Designing a minibinder against a bacterial nucleotidyltransferase

A methionine on one of the target's helices lay in the middle of the site, among hydrophobic and charged neighbours. The target was a bacterial nucleotidyltransferase domain-containing protein, and the binder a three-helix protein of 67 residues.

Target sequence: MTSSEIKERIARYCAGKTEIAACCLFGSHAAGRNRPGSDLDVAFFLDASVPISSYNDFRFTVIAELGRITRLDVHPLIMNNAGELVLDQVFRKGTCLYQRDPEALRAFRSRRLPMIAEFSYYVAMMRSKLKQRYGDQAHG

Starting binder: SLDERFALLFHLSGETERRMTAAMKAIFARSERAHAAGDADPEEIDRKTAERLERLLKSVVAEVRAQ

Co-folded model of the target and the binder:
């Protein structure tokens, strides 16, 4: 199955599910570095009406259904409550395959970019301070 | 290793990252105030700051490993 065919099947799958507002491919498949059988890293932006309590059921459903459709091991990410570091990877290196509401995803990105920048800044400061005091390893 | 622990931060939820950001900001603000006050040994202030950051990192890593 070609990379183009995989992307088309993902987009069709997303179009059939009203809870999915957008879907982006990231990781090796987005970079074109995938090998036959490479795991599929897929980020979903869910409609605001989808409760957080249903996110695990959504993940399990997508793993089974999209895994069947693509014949790959699917690793779903739900963007709505994702951490800043992985979300930054999706925004910088991801390819969007499906968008029901492009304005909603753009607004979400605009809200999260400053948060990503702030977290990254403080993580870098923490890393620097700890490296100065303790070195690269926890040896006494 | 330090690098290995920092790599685990990619697995954080948004909620944990927000809490971690707030904690890091508070720790660095406390350090900045202590240095500005001029009453304590700067080396002791830096040592305390590193200890607080290490404790925070350890706690966050434990959350990742438990999920």
């Amino acid at each position: 199955m070609t990379s183009s065919e995989i992307k088309e099947r993902i987009a069709r799958y997303c179009a059939g599910k009203t809870e999915i507002a957008a879907c982006c491919l990231f990781g090796s498949h987005a970079a074109g570095r995938n090998r036959p059988g490479s795991d599929l890293d897929v980020a979903f932006f869910l409609d605001a009406s989808v409760p957080i309590s249903s996110y695990n059921d959504f993940r399990f459903t997508v793993i089974a259904e999209l895994g069947r459709i693509t014949r790959l091991d699917v690793h779903p990410l739900i963007m709505n409550n994702a951490g800043e570091l992985v979300l930054d990877q999706v925004f910088r290196k991801g390819t969007c395959l499906y968008q029901r509401d492009p304005e909603a995803l753009r607004a979400f990105r605009s809200r999260r970019l400053p948060m990503i920048a702030e977290f990254s800044y403080y993580v870098a400061m923490m890393r620097s301070k700890l490296k100065q005091r303790y070195g690269d390893q926890a040896h006494g | 290793s330090l690098d290995e622990r920092f790599a685990l931060l990619f697995h954080l939820s948004g909620e944990t990252e927000r809490r971690m950001t707030a904690a890091m900001k508070a720790i660095f603000a406390r350090s900045e105030r202590a240095h500005a006050a001029g009453d304590a040994d700067p080396e002791e202030i830096d040592r305390k700051t590193a200890e607080r950051l290490e404790r925070l990192l350890k706690s966050v890593v434990a959350e990742v490993r438990a999920q």

That methionine was the target's M126, contacted at the start by the binder's F6, M20, M24, F28, L53, L56 and L57. Throughout, residues numbered 81 and above belong to the target, and lower numbers to the binder. All structures and outcomes here were computed rather than measured, with binding predicted from a model's score for the interface. Each design was made from, and compared with, the best so far, called the incumbent.

Design 1. F6Q+E51F+L56Q was predicted to bind far more weakly, and the starting binder remained the incumbent. The model could not place it reliably, so only the old contacts offered clues. F6 had lain against the target's V123, M126, R127 and L130, and L56 against M126, while E51 had only grazed Y134. Two polar glutamines on a largely hydrophobic surface were a plausible cause, though the three changes could not be separated.

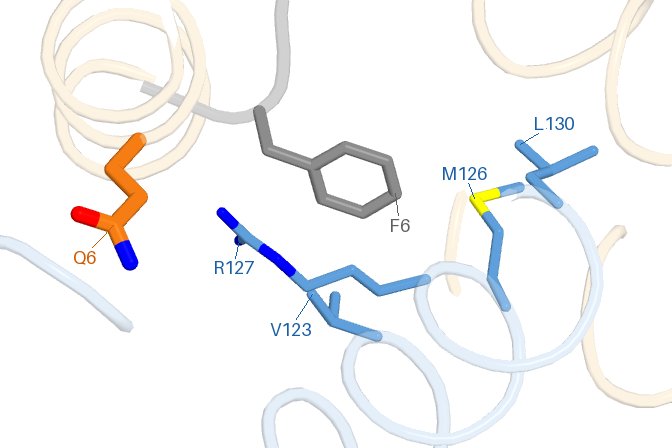
F6Q, overlaid on the earlier design's pose, beside target V123, M126, R127 and L130, with the old side chain gray, the new one orange and target residues blue. Dashes in these pictures mark polar contacts in a single prediction; the text counts only contacts that most of the models share.

Design 2. L12A+A50S was predicted to bind more tightly and became the incumbent. L12, in the loop after the binder's first helix, had made a backbone hydrogen bond to the target's G83, which A12 only brushed in this model. On the third helix, S50 rested against R133 as the alanine had, adding a small hydroxyl beside a charged side chain. These contacts did not explain the gain.

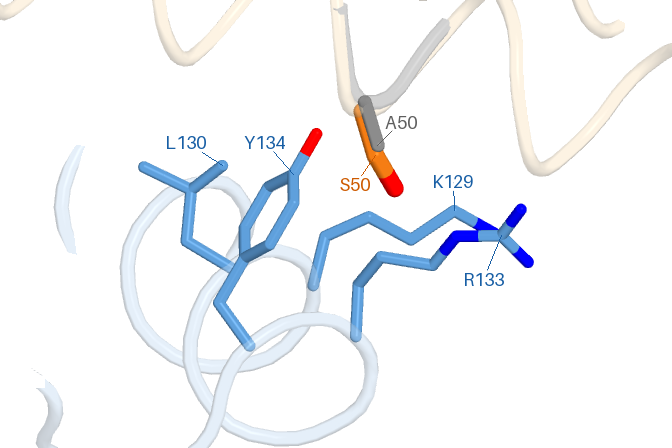
A50S with target K129, L130, R133 and Y134.

Design 3. S13N+E17M+I45V was superior by the score and took over as incumbent, carrying L12A+A50S with it. On the second helix, E17 had hydrogen-bonded to the backbone of the target's E84 and L85, but at the price of holding its negative charge near that of E84. M17 gave up those bonds, removed the repulsion and lay against G83, E84, L85 and F119. N13 only skimmed N81, A82 and G83, and position 45 stayed clear of the target. Elsewhere, R5 gained a hydrogen bond to the H139 backbone and L57 met M126, while L9 left V123. Charge relief seemed the likeliest benefit, although no change was tested alone.

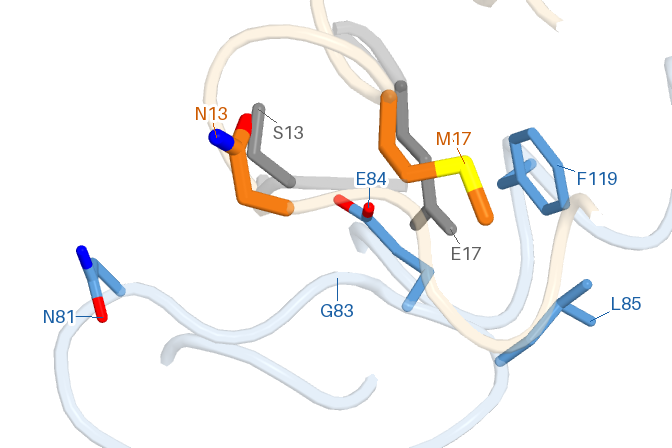
E17M and S13N with target N81, G83, E84, L85 and F119.

Design 4. F6Y+R18N+E51D scored level with the incumbent, which stayed. Y6 kept the target's M126 and R127 but lost V123 and L130. N18 removed a positive charge near R112 along with most of the contact with M115, and D51 formed a salt bridge with R133. The binder's R5 and L56 also lost their holds on H139 and M126. Gains and losses may have cancelled, but a second kind of aromatic ring was tolerated at position 6.

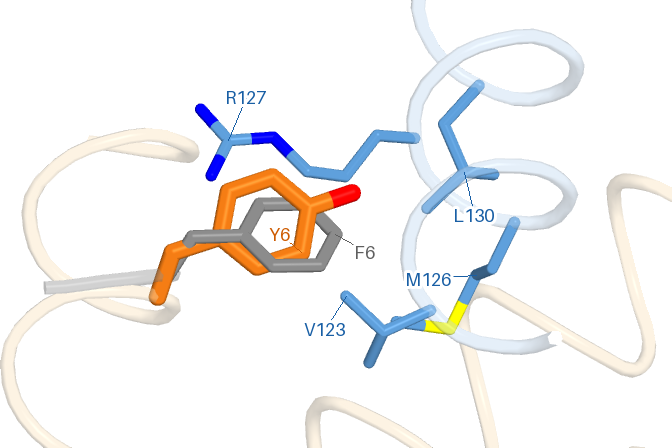
F6Y with target V123, M126, R127 and L130.

Design 5. D3G+E54D left predicted binding essentially unchanged and was not kept. Glycine erased the first helix's salt bridge to the target's R127, while the shorter D54 still reached Y134. L57 slipped off M126. The bridge appeared dispensable, as ion pairs at an interface's edge often are, since water competes for both partners.

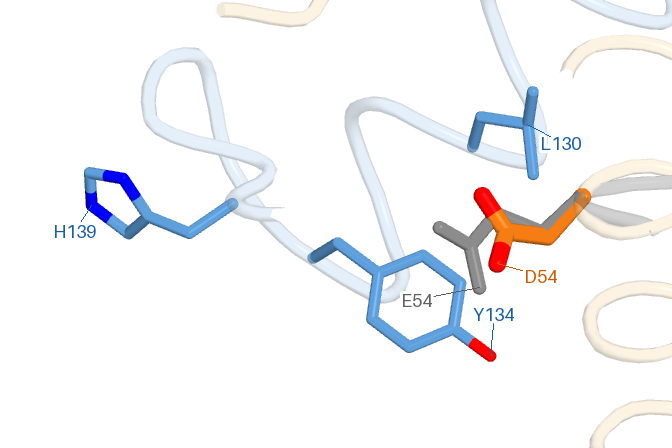
E54D with target L130, Y134 and H139.

Design 6. R5D+F10M+M17S was neither superior nor inferior by the score, and the incumbent held. D5 lost the arginine's contacts with the target's H139 and G140. M10 kept L85 and V86 but not Q89, and S17 retained only F119. Elsewhere, D3 paired with K131 and L9 returned to V123. That a small serine could stand in at position 17 suggested that shedding the glutamate's charge mattered more than the methionine's bulk.

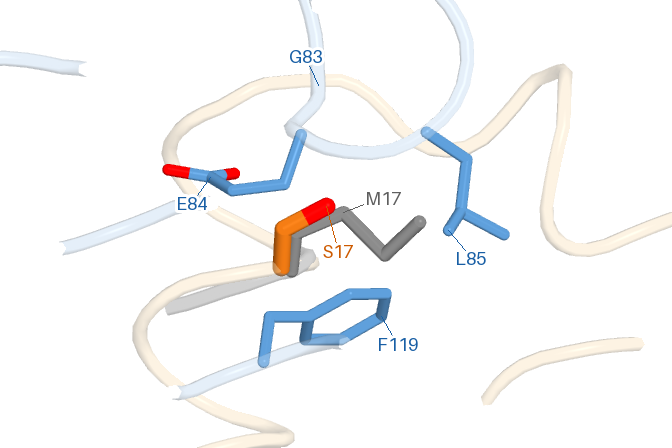
M17S with target G83, E84, L85 and F119.

Design 7. T21S+F28V+E51K was predicted to bind more weakly and was dropped. On the second helix, T21 had sat against the target's E118, whereas S21 only brushed E118 and F119. V28 still touched Y122 and M125 but fell short of M126, which the phenylalanine had reached. K51 stayed marginal to Y134, and both the D46 bridge to K129 and the L57 contact with M126 disappeared. Thinner packing along the target helix probably contributed, though the charge reversal at 51 could have too.

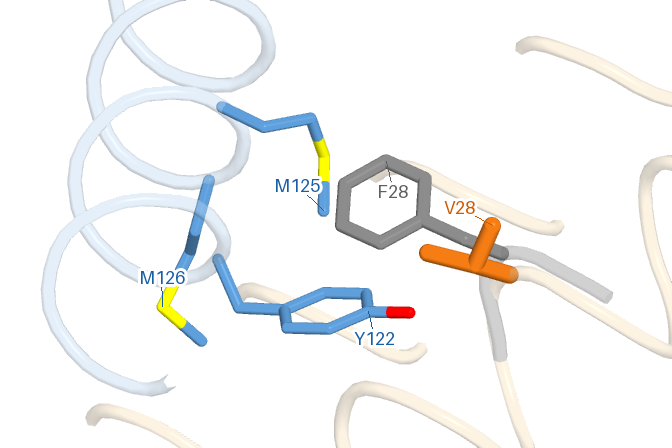
F28V with target Y122, M125 and M126.

Design 8. R18F+D46E+S50E made no real difference to the score and was set aside. F18 made no lasting contact, giving up both the target's M115 and the unfavourable proximity to R112. E46 preserved the salt bridge to K129, and E50 lay against R133 without forming one. F28 picked up K129, and R5 traded its hydrogen bond to H139 for one to Y134. This basic stretch of the target accommodated longer acidic side chains without rewarding them.

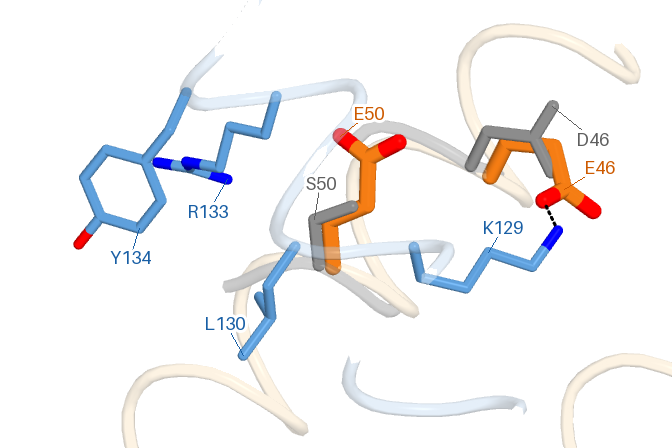
S50E and D46E with target K129, L130, R133 and Y134.

Design 9. R5D+F10M tied with the incumbent and did not replace it. D5 touched the target's H139 without the arginine's hydrogen bond, and M10 covered L85, V86 and Q89 just as the phenylalanine had. The binder's L2 and K58 picked up D136 and H139, respectively. This was design 6 without M17S, so the matching outcomes strengthened the case that serine and methionine served similarly at 17.

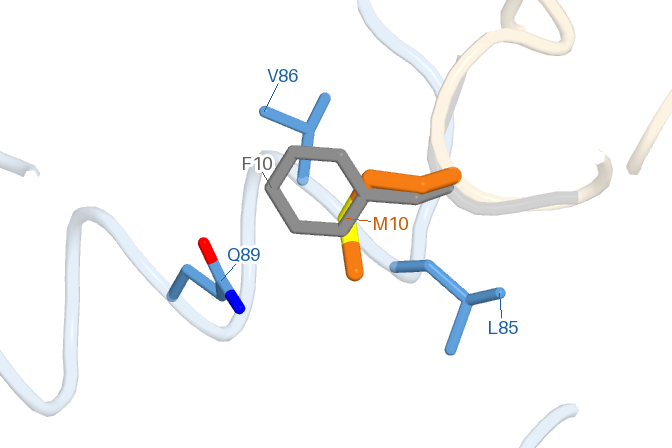
F10M with target L85, V86 and Q89.

Design 10. L2M+N13E was predicted to bind about as tightly as the incumbent, which was retained. Near the binder's amino terminus, M2 kept the target's L130 but lost K131 and A138, and R5 let go of the H139 backbone. E13 skimmed N81, A82 and G83 as lightly as the asparagine had. Both positions seemed peripheral enough to absorb these changes.

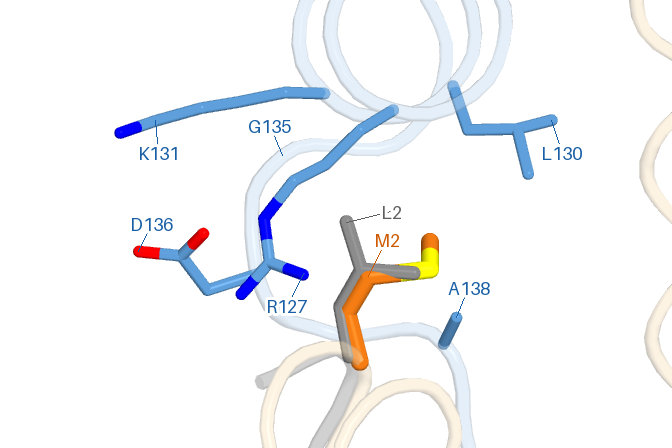
L2M with target R127, L130, K131, G135, D136 and A138.

Design 11. F10M+D46E was also on a par with the incumbent and went no further. M10 held the target's L85 and V86 while losing Q89, E46 kept the bridge to K129, and F28 gained contact with that lysine. Each change preserved the side chain's character, hydrophobic at 10 and acidic at 46, which probably explained the tolerance.

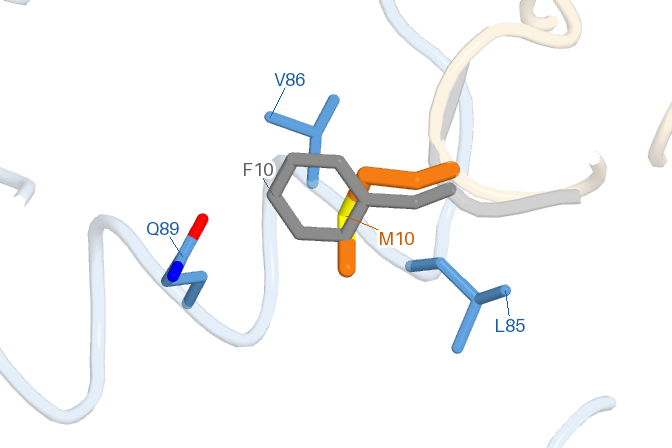
F10M with target L85, V86 and Q89.

Design 12. L56S+L57K was greatly inferior by the score and was discarded. Both third-helix leucines had leaned on the target's M126, and without them the model found no convincing arrangement of the complex. A hydroxyl and a charged amine are poor partners for a methionine side chain. Since each leucine had lost that contact in other designs at little cost, the polar replacements may also have disturbed the binder's own core.

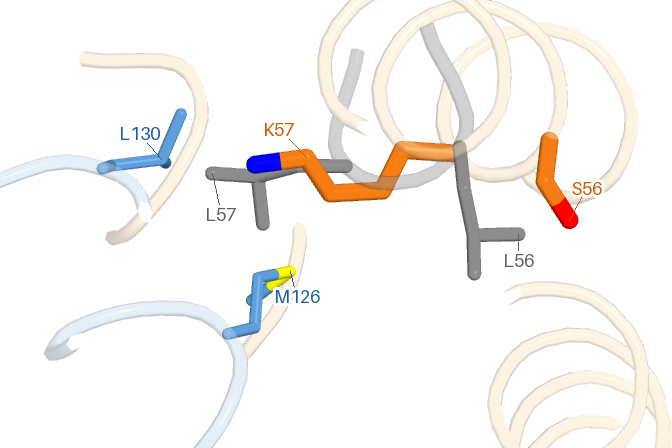
L57K and L56S with target M126 and L130.

Design 13. R5D+F10L+N13S brought no appreciable shift in predicted binding, so the incumbent stood. D5 lay clear of the target, L10 kept L85 and V86 without Q89, and S13 remained at the fringe of N81, A82 and G83. E54 gained a hydrogen bond to Y134, while L57 lost M126. Position 10 apparently needed no ring, and the harmless return to serine at 13 argued against S13N having driven the gain in design 3.

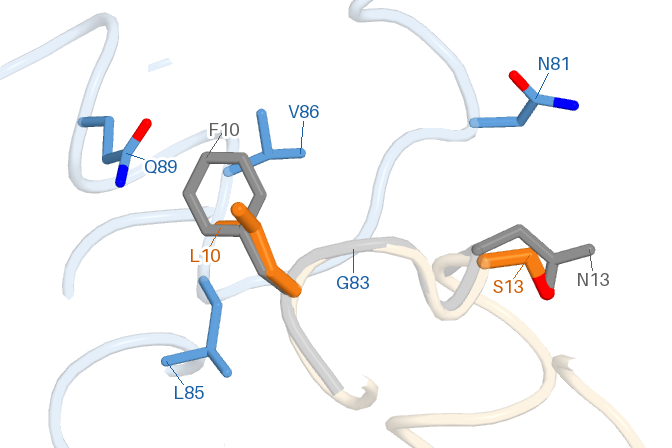
F10L and N13S with target N81, G83, L85, V86 and Q89.

Design 14. R5F+M20R+K25Q was predicted to bind much more weakly and was rejected. Its position on the target was too uncertain to read new contacts. M20 had nestled against the target's F119 and M126, K25 had touched Y122 and formed a salt bridge with E118, and R5 had held H139 and G140. Because R5 had already proved replaceable, suspicion fell mainly on the charge pushed into the hydrophobic centre by M20R, perhaps compounded by the lost bridge.

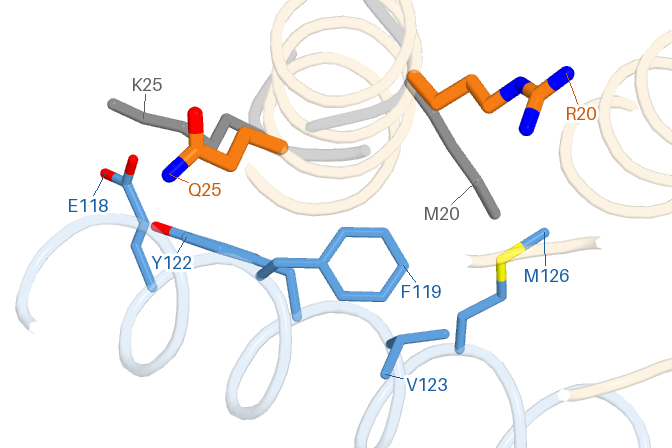
K25Q and M20R, overlaid on the earlier design's pose, with target E118, F119, Y122, V123 and M126.

Design 15. A12V+D46I+E51Q scored far below the incumbent, which remained in place. In the incumbent's model, A12 made the backbone hydrogen bond to the target's G83, whereas V12 merely grazed A82, G83 and E84. I46 lost K129 and its salt bridge, Q51 stayed marginal to Y134, and both L56 and L57 came off M126, although F28 gained K129. Leucine had managed the backbone bond at 12, so valine's branching near the backbone was a likelier problem than its size. The lost ion pair could equally have been responsible.

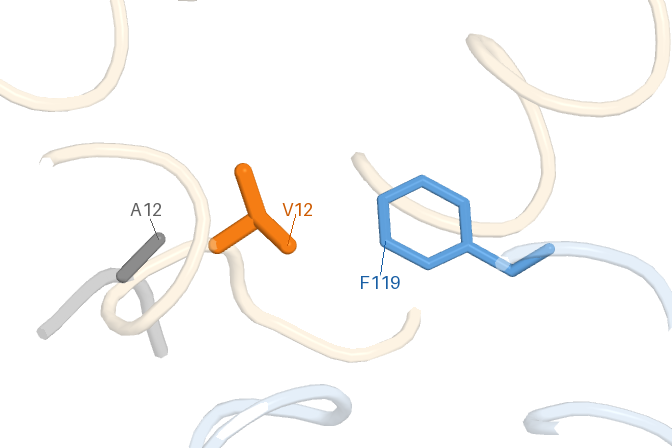
A12V with target F119.

Design 16. R47W+S50E was markedly inferior by the score and was not adopted. R47 and S50 had both rested against the target's R133, and the altered binder could not be placed with any certainty. S50E had been tolerated in design 8, which pointed to the bulky, rigid tryptophan, alone or crowded by the glutamate.

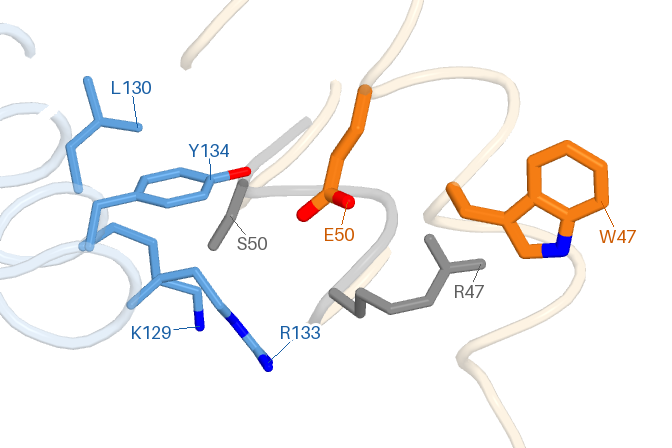
R47W and S50E, overlaid on the earlier design's pose, with target K129, L130, R133 and Y134.

The best binder overall was design 3, which carried L12A+S13N+E17M+I45V+A50S. It was predicted to bind far more tightly than the start, with a confidently modelled interface.

Final binder: SLDERFALLFHANGETMRRMTAAMKAIFARSERAHAAGDADPEEVDRKTSERLERLLKSVVAEVRAQ

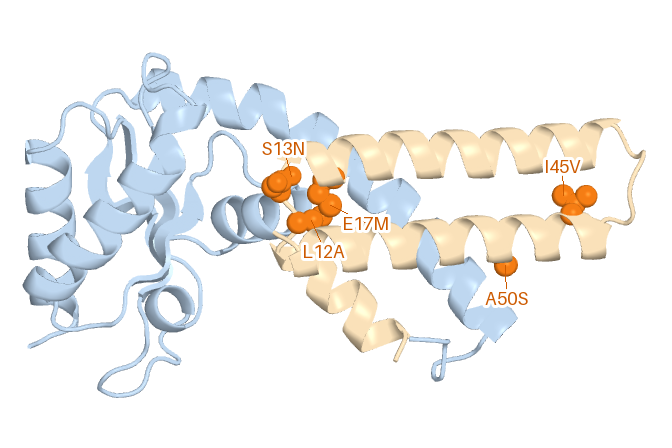
The whole final complex, with the target pale blue, the binder pale orange and side chains that differ from the start as orange spheres.

Although changes were always tested in groups, the predictions favored a continuous hydrophobic cover over the target's F119, Y122, V123, M126 and L130. The binder supplied it with aromatic rings at 6 and 28, methionines at 20 and 24, and leucines at 53, 56 and 57, though 24 and 53 were never varied. Position 10 accepted phenylalanine, methionine or leucine against L85 and V86. Near the target's E84, the predictions favored an uncharged residue at 17, with alanine at 12 in a loop able to hydrogen-bond to the G83 backbone. Around the rim, the best-scoring designs kept lysine at 25 for E118, an acid at 46 for K129 and arginine at 47 beside R133, while positions 2, 3, 5, 13, 18 and 50 were more forgiving. The changes to avoid, on these predictions, were polar or charged side chains around M126 and, more tentatively, a smaller residue at 28, valine at 12, loss of the acid at 46 and tryptophan at 47.